The surface this binder covers is partly sheet and partly helix: a stretch of hydrophobic side chains, with polar and charged ones among and around them. It belongs to our target, a transcriptional coactivator p15 (PC4) C-terminal domain-containing protein from Ermolyevavirinae.

Here is the target sequence: MRENDSFEGHEELIEEIVYENFEKGEQIRLTVTEFRDNYYLGLRKWVIDAEDDWCPTYQGFSFPYNLATTSKLFSALTKILSKAEVLHEVLDNLNYQKPGQ

And here is our starting design, a helical minibinder of 68 residues: SRERDFRRLTIRMFSALFRIIRYVARRRFGGERARRYLEGWREFVRREYARYAPDDEEVLERLLAILE

Folding the sequences together gives this model.
């Protein structure tokens, strides 16, 4: 009888890589899992071990997945993206690359 | 470049979240109810993106397509 799924403790339903550093063999994965008919959203760091297998690390967390938590997460991420300092950097780079033609 | 890396990370984070939303919606509701739920999400996303986000309509439309 086989152990489940890399010691994550819940059944992973879907997993998305949101960050990758190829030289260090590191990833951050966003997941949804299900436990007793409840969904959980998780962010966790993964690393390559000596056998070239991706393994989860203790660096991560999960929390309940529902309409309130997901909508607030999206709003927070959108607001962070729109912060003047980040947007300013993006706009400055675009202006530098906009030649006079 | 740092600008391209930031946009790629943002697209990956939103895409991942939207695929999860779509998956859970289809798993919990199925059929027409999931479609209406995702339409509600698309309307919410458009409103929040217009409120906070810059003028990249191409990125927004790519992300909204995930919620179909």
């Amino acid at each position: 009888m086989r152990e489940n799924d890399s010691f994550e403790g819940h059944e992973e339903l879907i997993e998305e890589i949101v960050y990758e550093n190829f030289e260090k063999g590191e990833q951050i994965r966003l997941t949804v899992t299900e436990f007793r008919d409840n969904y959980y959203l998780g962010l966790r760091k993964w690393v390559i071990d000596a056998e070239d297998d991706w393994c989860p690390t203790y660096q991560g967390f999960s929390f309940p997945y529902n309409l309130a938590t997901t909508s607030k997460l999206f709003s927070a991420l959108t607001k962070i993206l729109s912060k003047a300092e980040v947007l300013h950097e993006v706009l400055d780079n675009l202006n530098y690359q906009k030649p006079g033609q | 470049s740092r600008e391209r890396d930031f946009r790629r990370l943002t697209i990956r984070m939103f895409s991942a979240l939207f695929r999860i939303i779509r998956y859970v919606a289809r798993r919990r509701f199925g059929g027409e109810r999931a479609r209406r739920y995702l339409e509600g999400w698309r309307e919410f996303v458009r409103r929040e993106y217009a409120r906070y986000a810059p003028d990249d309509e191409e990125v927004l439309e790519r992300l909204l397509a995930i919620l179909e």

All the structures and binding outcomes here are computed, and none is measured. Each round swaps side chains on the incumbent, the best binder so far, and a swap carries forward only if that variant takes over.

## Round 1

We begin with Arg27→Gly/Phe44→Tyr, which is predicted to diminish binding. In the starting design, Arg27 lies against target Leu13 and Tyr39, hydrogen-bonds to that tyrosine and forms a salt bridge with target Glu34. Phe44 rests on target Ser71 and Phe74. The variant cannot be placed reliably. Losing the arginine side chain is a plausible cause, but the added hydroxyl could matter too.

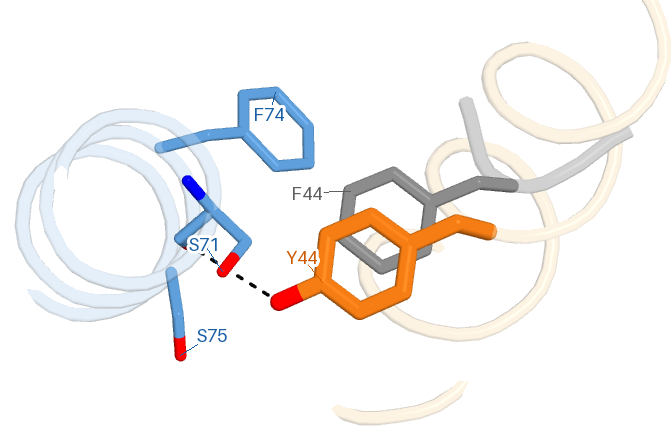
Phe44→Tyr, with the old side chain in gray, the new one in orange, and target Ser71, Phe74 and Ser75 in blue. Only one of the repeated predictions is pictured each time, with dashes for its possible hydrogen bonds; the description keeps to bonds found in a majority of the models.

## Round 2

With Ile20→Gln, the modelled interface deteriorates sharply. Ile20, on the binder's first helix, nestles among target Ile14, Leu30, Thr31, Val32, Leu41 and Tyr65. With glutamine, no convincing bound arrangement emerges. An amide needs hydrogen-bond partners to replace the water it sheds, and this largely nonpolar patch probably offers too few.

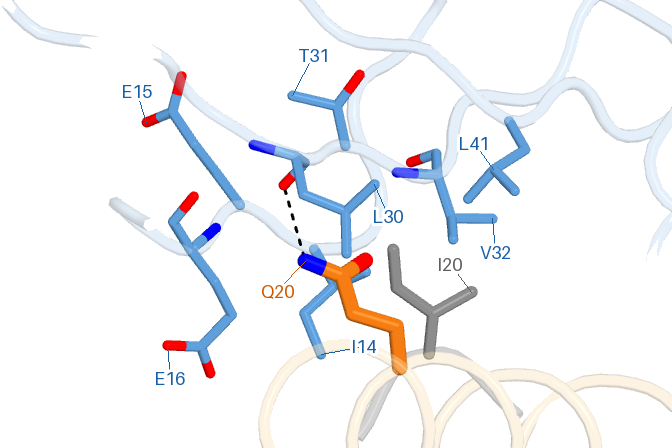
Ile20→Gln among target Ile14, Leu30, Val32 and Leu41.

## Round 3

Ala16→Leu is disfavored by the calculation. Binder Ala16, a turn before Ile20, sets its methyl group against target Glu16. The variant's position on the target is uncertain, so we can only infer that leucine is too bulky where the helix approaches the sheet.

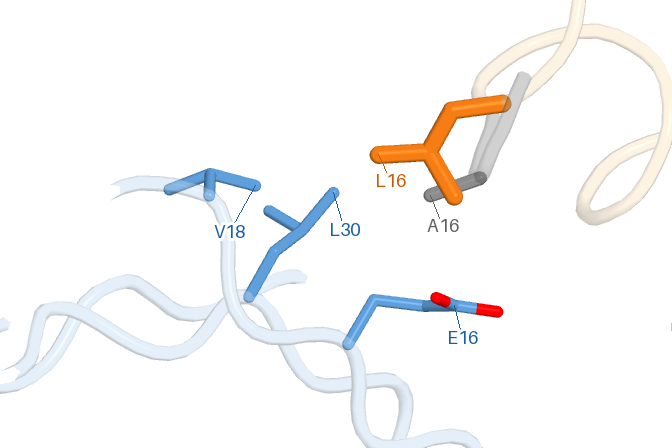
Ala16→Leu beside target Glu16, Val18 and Leu30.

## Round 4

Next comes Glu3→Ile/Arg12→Tyr, predicted to diminish binding. Binder position 3 makes no lasting contact in either form. Arg12 grazes target Ile17 and Val18, while the tyrosine grazes Val18 and Tyr19. Yet the binder shifts: its Thr10 leaves target Leu81, and its Leu17 and Phe44 leave target Phe74. Those losses may explain the result, though the local contacts do not explain the shift.

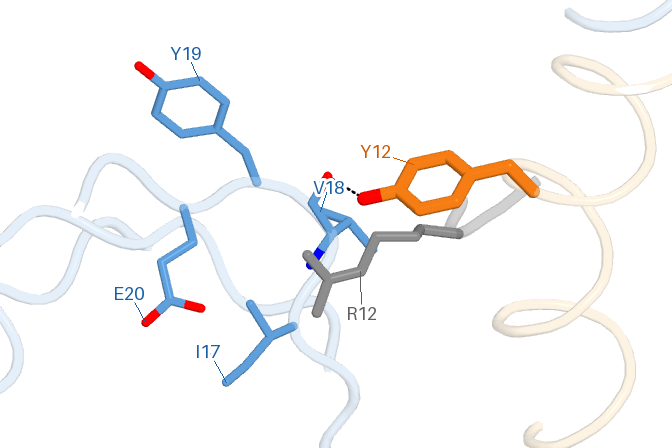
Arg12→Tyr near target Ile17, Val18 and Tyr19.

## Round 5

The calculation strongly disfavors Ile20→Ala/Glu48→Leu. Alanine is too short to fill the hydrophobic patch that binder Ile20 occupies, and on the second helix, leucine replaces a glutamate that leans on target Phe74. There is no dependable model of this complex. Round 2 makes position 20 the likelier culprit, without clearing the other swap.

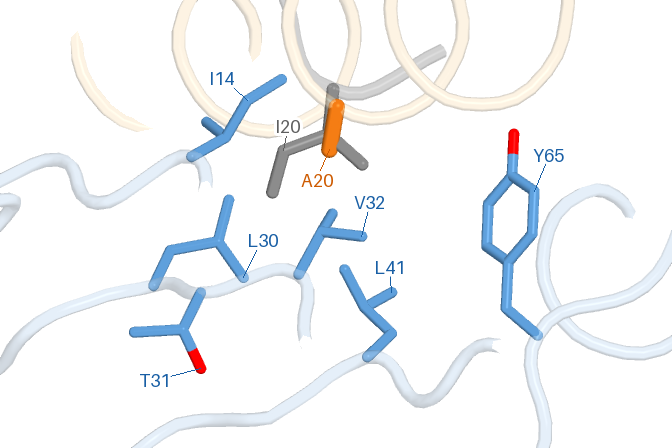
Ile20→Ala facing target Ile14, Leu30, Val32 and Tyr65.

## Round 6

Tyr23→Phe/Asp55→Ser is predicted to boost binding, and this variant becomes the incumbent. Phe23 covers target Leu13 and Ile14 just as the tyrosine does, and binder Arg19 gains packing against target Glu16. Position 55, in a binder loop, has no stable contact before or after. A ring without a hydroxyl may suit those aliphatic neighbors better, or shedding a negative charge may help against an acidic target. We cannot separate the two.

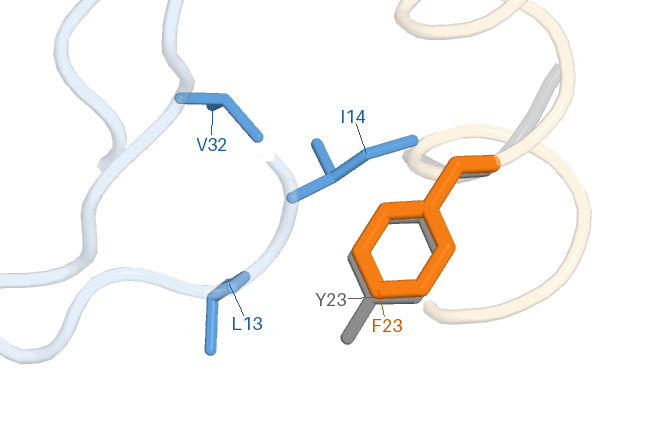
Tyr23→Phe alongside target Leu13, Ile14 and Val32.

## Round 7

The modelled interface deteriorates badly with Phe6→His/Ala16→Asn. In the incumbent, Phe6 touches target Ile80 and Ala16 meets target Glu16. Both become more polar, and the variant has no trustworthy placement. Asparagine, like leucine earlier, could crowd position 16, although the histidine may contribute.

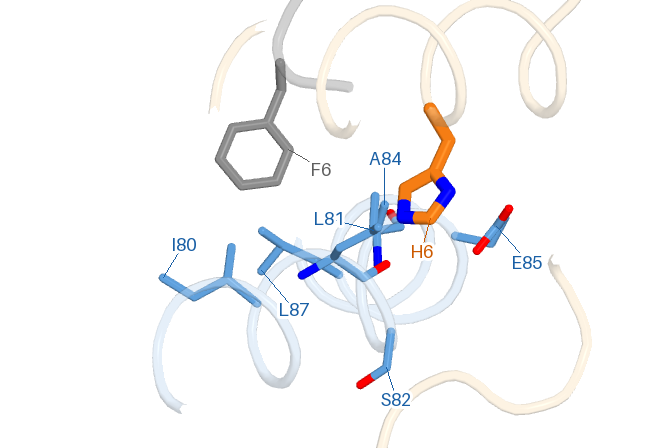
Phe6→His, with the variant laid onto the earlier design's pose, near target Ile80, Leu81 and Glu85.

## Round 8

Ala16→Arg/Arg27→Met is predicted to diminish binding greatly. You might expect an arginine next to target Glu16 to form a salt bridge, but no credible complex appears to support that. The long side chain may simply not fit where alanine sits. Meanwhile, methionine cannot reproduce Arg27's salt bridge to target Glu34, so both swaps are suspect.

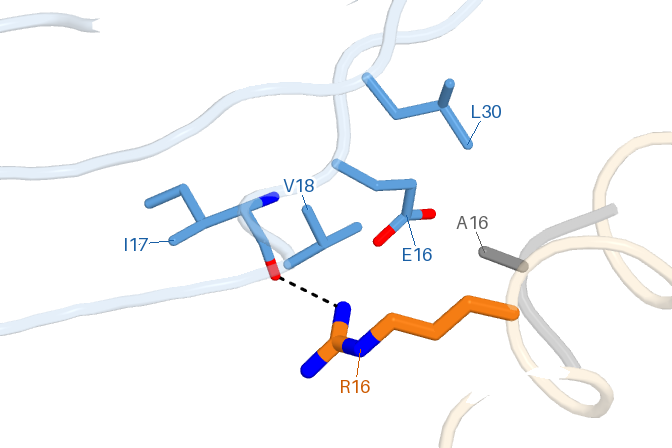
Ala16→Arg next to target Glu16, Ile17, Val18 and Leu30.

## Round 9

Tyr52→His leaves predicted binding about the same, so the incumbent stays. On the binder's second helix, either ring lies against target Thr78 and Lys79, and a backbone hydrogen bond with target Ser82 persists. The smaller ring apparently does much the same job.

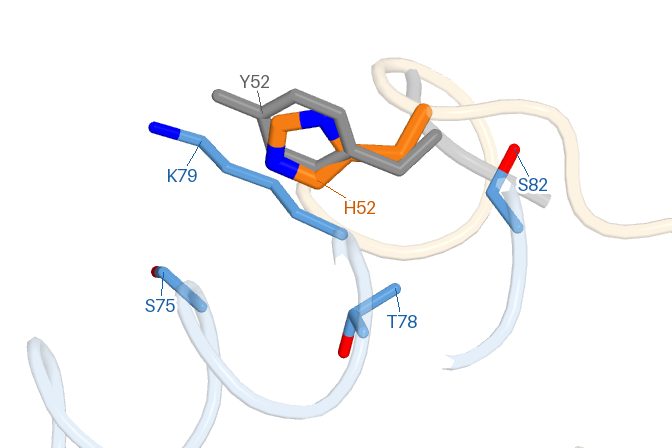
Tyr52→His by target Thr78, Lys79 and Ser82.

## Round 10

Phe14→Leu/Trp41→Met is disfavored by the calculation. Leu14 keeps the phenylalanine's contacts with target Phe74, Leu77 and Thr78, but misses Leu81. Trp41 spans target Leu67, Thr70 and Ser71, whereas methionine turns to Phe74.

The binder also moves. Its Ile21, Phe29 and Tyr37 now reach target Thr70, Leu67 and Ser71 respectively, while its Arg19, Val24 and Arg27 lose packing on the sheet. The trade seems a poor one, but neither swap can be blamed alone.

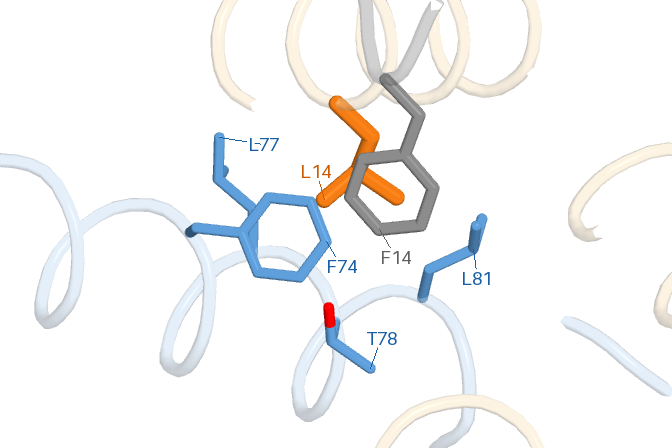
Phe14→Leu with target Phe74, Leu77, Thr78 and Leu81.

## Round 11

With Glu48→His/Tyr49→Val, both on the second helix, the modelled interface deteriorates. His48 preserves the glutamate's contact with target Phe74 and its hydrogen bond to target Ser75, and also presses against that serine. Position 49 exchanges a glancing contact with target Thr78 for one with Phe74. These contacts do not explain the decline.

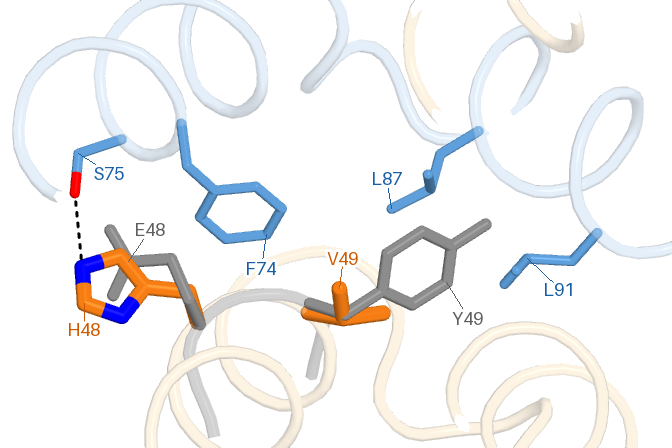
Glu48→His/Tyr49→Val, with the old binder laid onto the new pose, near target Phe74 and Ser75.

## Round 12

The calculation is essentially indifferent to Phe6→Gln, and we keep the incumbent. The ring's contact with target Ile80 disappears, and glutamine only brushes target Ala84 and His88. An aromatic residue therefore seems dispensable here, which points toward Ala16→Asn as the larger problem in round 7.

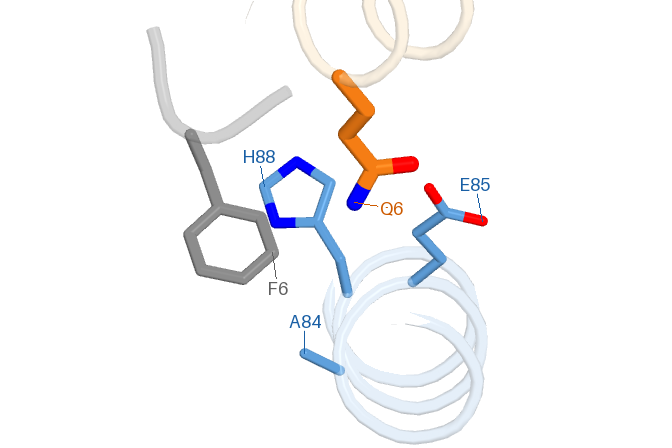
Phe6→Gln, with the old binder laid onto the new pose, beside target Ala84, Glu85 and His88.

## Round 13

Arg28→Gly/Trp41→Ser is heavily disfavored by the calculation. In the incumbent, Arg28 lies along target Tyr39, and Trp41 covers target Leu67, Thr70 and Ser71. With both cut back, the model cannot settle where the binder belongs. Lost packing is a likely reason, and glycine may also loosen the first helix.

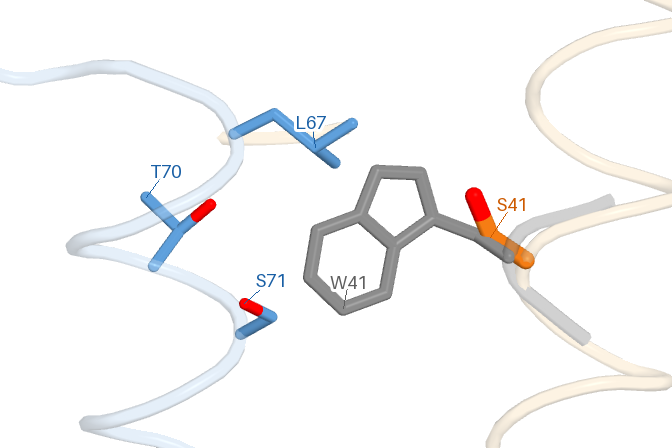
Trp41→Ser, with the variant laid onto the earlier design's pose, opposite target Leu67, Thr70 and Ser71.

## Round 14

The modelled interface improves with Leu9→Arg/Phe18→Leu, and both swaps carry forward. Leu9 sits on target Val18 and Tyr19, while the arginine finds no consistent partner in this model. At binder position 18, leucine maintains the contact with target Phe74. The contacts offer no clear reason for the gain. Added positive charge near an acidic target might help, as might an easier fit against its Phe74.

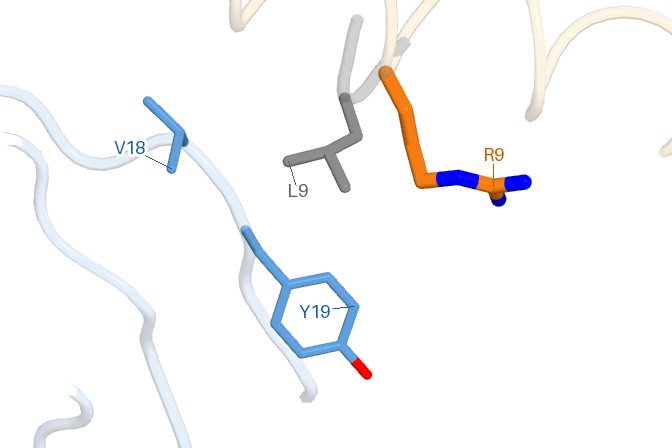
Leu9→Arg near target Val18 and Tyr19.

## Round 15

Phe14→Gln is predicted to boost binding, giving us a new incumbent. Glutamine stays against target Phe74 and Leu77, gives up Leu81, and hydrogen-bonds to Thr78, where the ring only packs. Binder Arg7 and Ile11 now meet target Leu81, and binder Thr10 meets target Leu77, although Ile20 loses touch with target Leu41 and Tyr65.

This single swap earns the credit. The amide probably works because it finds a hydroxyl partner while its neighbors take over the nonpolar packing.

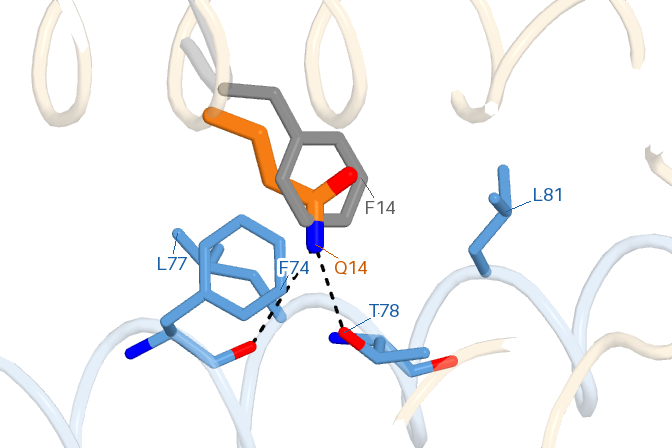
Phe14→Gln among target Phe74, Leu77, Thr78 and Leu81.

## Round 16

Arg7→Tyr/Ile20→Phe makes the modelled interface deteriorate severely. Tyr7 retains the contact with target Leu81 but forfeits the arginine's salt bridge to target Glu85. Phe20 keeps target Val32, but abandons Ile14, Glu16, Leu30 and Thr31 for Tyr39 and Tyr65. Binder Arg9, Arg12 and Met13 also lose packing on the sheet. The ring may be the wrong shape for the isoleucine's site, though the missing salt bridge could share the blame.

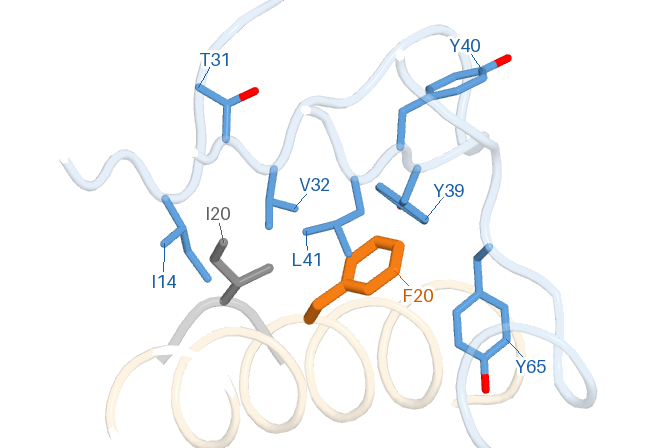
Ile20→Phe amid target Ile14, Val32, Tyr39 and Tyr65.

## Round 17

Arg28→Leu/Trp41→Tyr leaves computed binding roughly unchanged, and neither swap is kept. Leucine takes over the arginine's contact with target Tyr39. Tyr41 packs less widely than tryptophan, keeping target Leu67 and Thr70, but hydrogen-bonds to Thr70 and to the backbone of Thr70 and Ser71. Elsewhere, binder Ile21 reaches target Thr70, while binder Arg9 and Val24 part from target Tyr19 and Tyr39 respectively. Gains and losses appear to cancel.

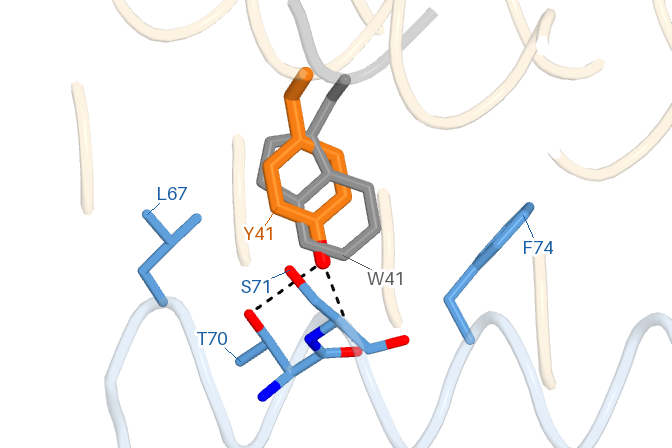
Trp41→Tyr against target Leu67, Thr70, Ser71 and Phe74.

## What the predictions favor

The best design overall is the incumbent from round 15. It carries Leu9→Arg/Phe14→Gln/Phe18→Leu/Tyr23→Phe/Asp55→Ser, its interface is confidently modelled, and it is predicted to bind far better than the start.

Here is its sequence: SRERDFRRRTIRMQSALLRIIRFVARRRFGGERARRYLEGWREFVRREYARYAPSDEEVLERLLAILE

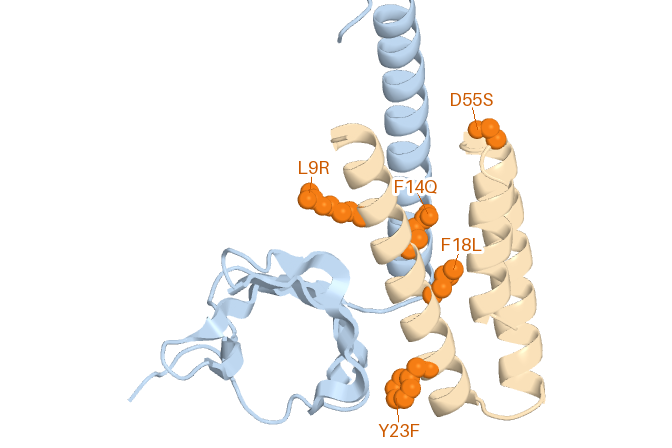
The whole final complex, with the target in pale blue, the binder in pale orange and side chains that differ from the start as orange spheres.

So what does this target want? Over its sheet, the predictions favor a branched aliphatic side chain at binder position 20, where isoleucine is the best tried, and a small alanine at 16. Beside them, Phe23 covers target Leu13 and Ile14, while Arg19 and Arg27 pair with target Glu16 and Glu34.

On the helical side, they favor glutamine at binder position 14, hydrogen-bonded to target Thr78. The best design surrounds target Phe74 with hydrophobic residues, including Leu17, Leu18, Phe44 and Val45, and pairs its Arg7 with target Glu85. A large aromatic, tryptophan or tyrosine, seems to suit position 41, though that evidence comes from paired swaps. There is more freedom at binder positions 6 and 52, which accept glutamine and histidine respectively.

The predictions argue against a polar residue at position 20 and against bulk at 16. More tentatively, because these swaps come in pairs, they also argue against shrinking or enlarging Ile20, removing the ring at 41, or giving up the arginines that reach the target's glutamates.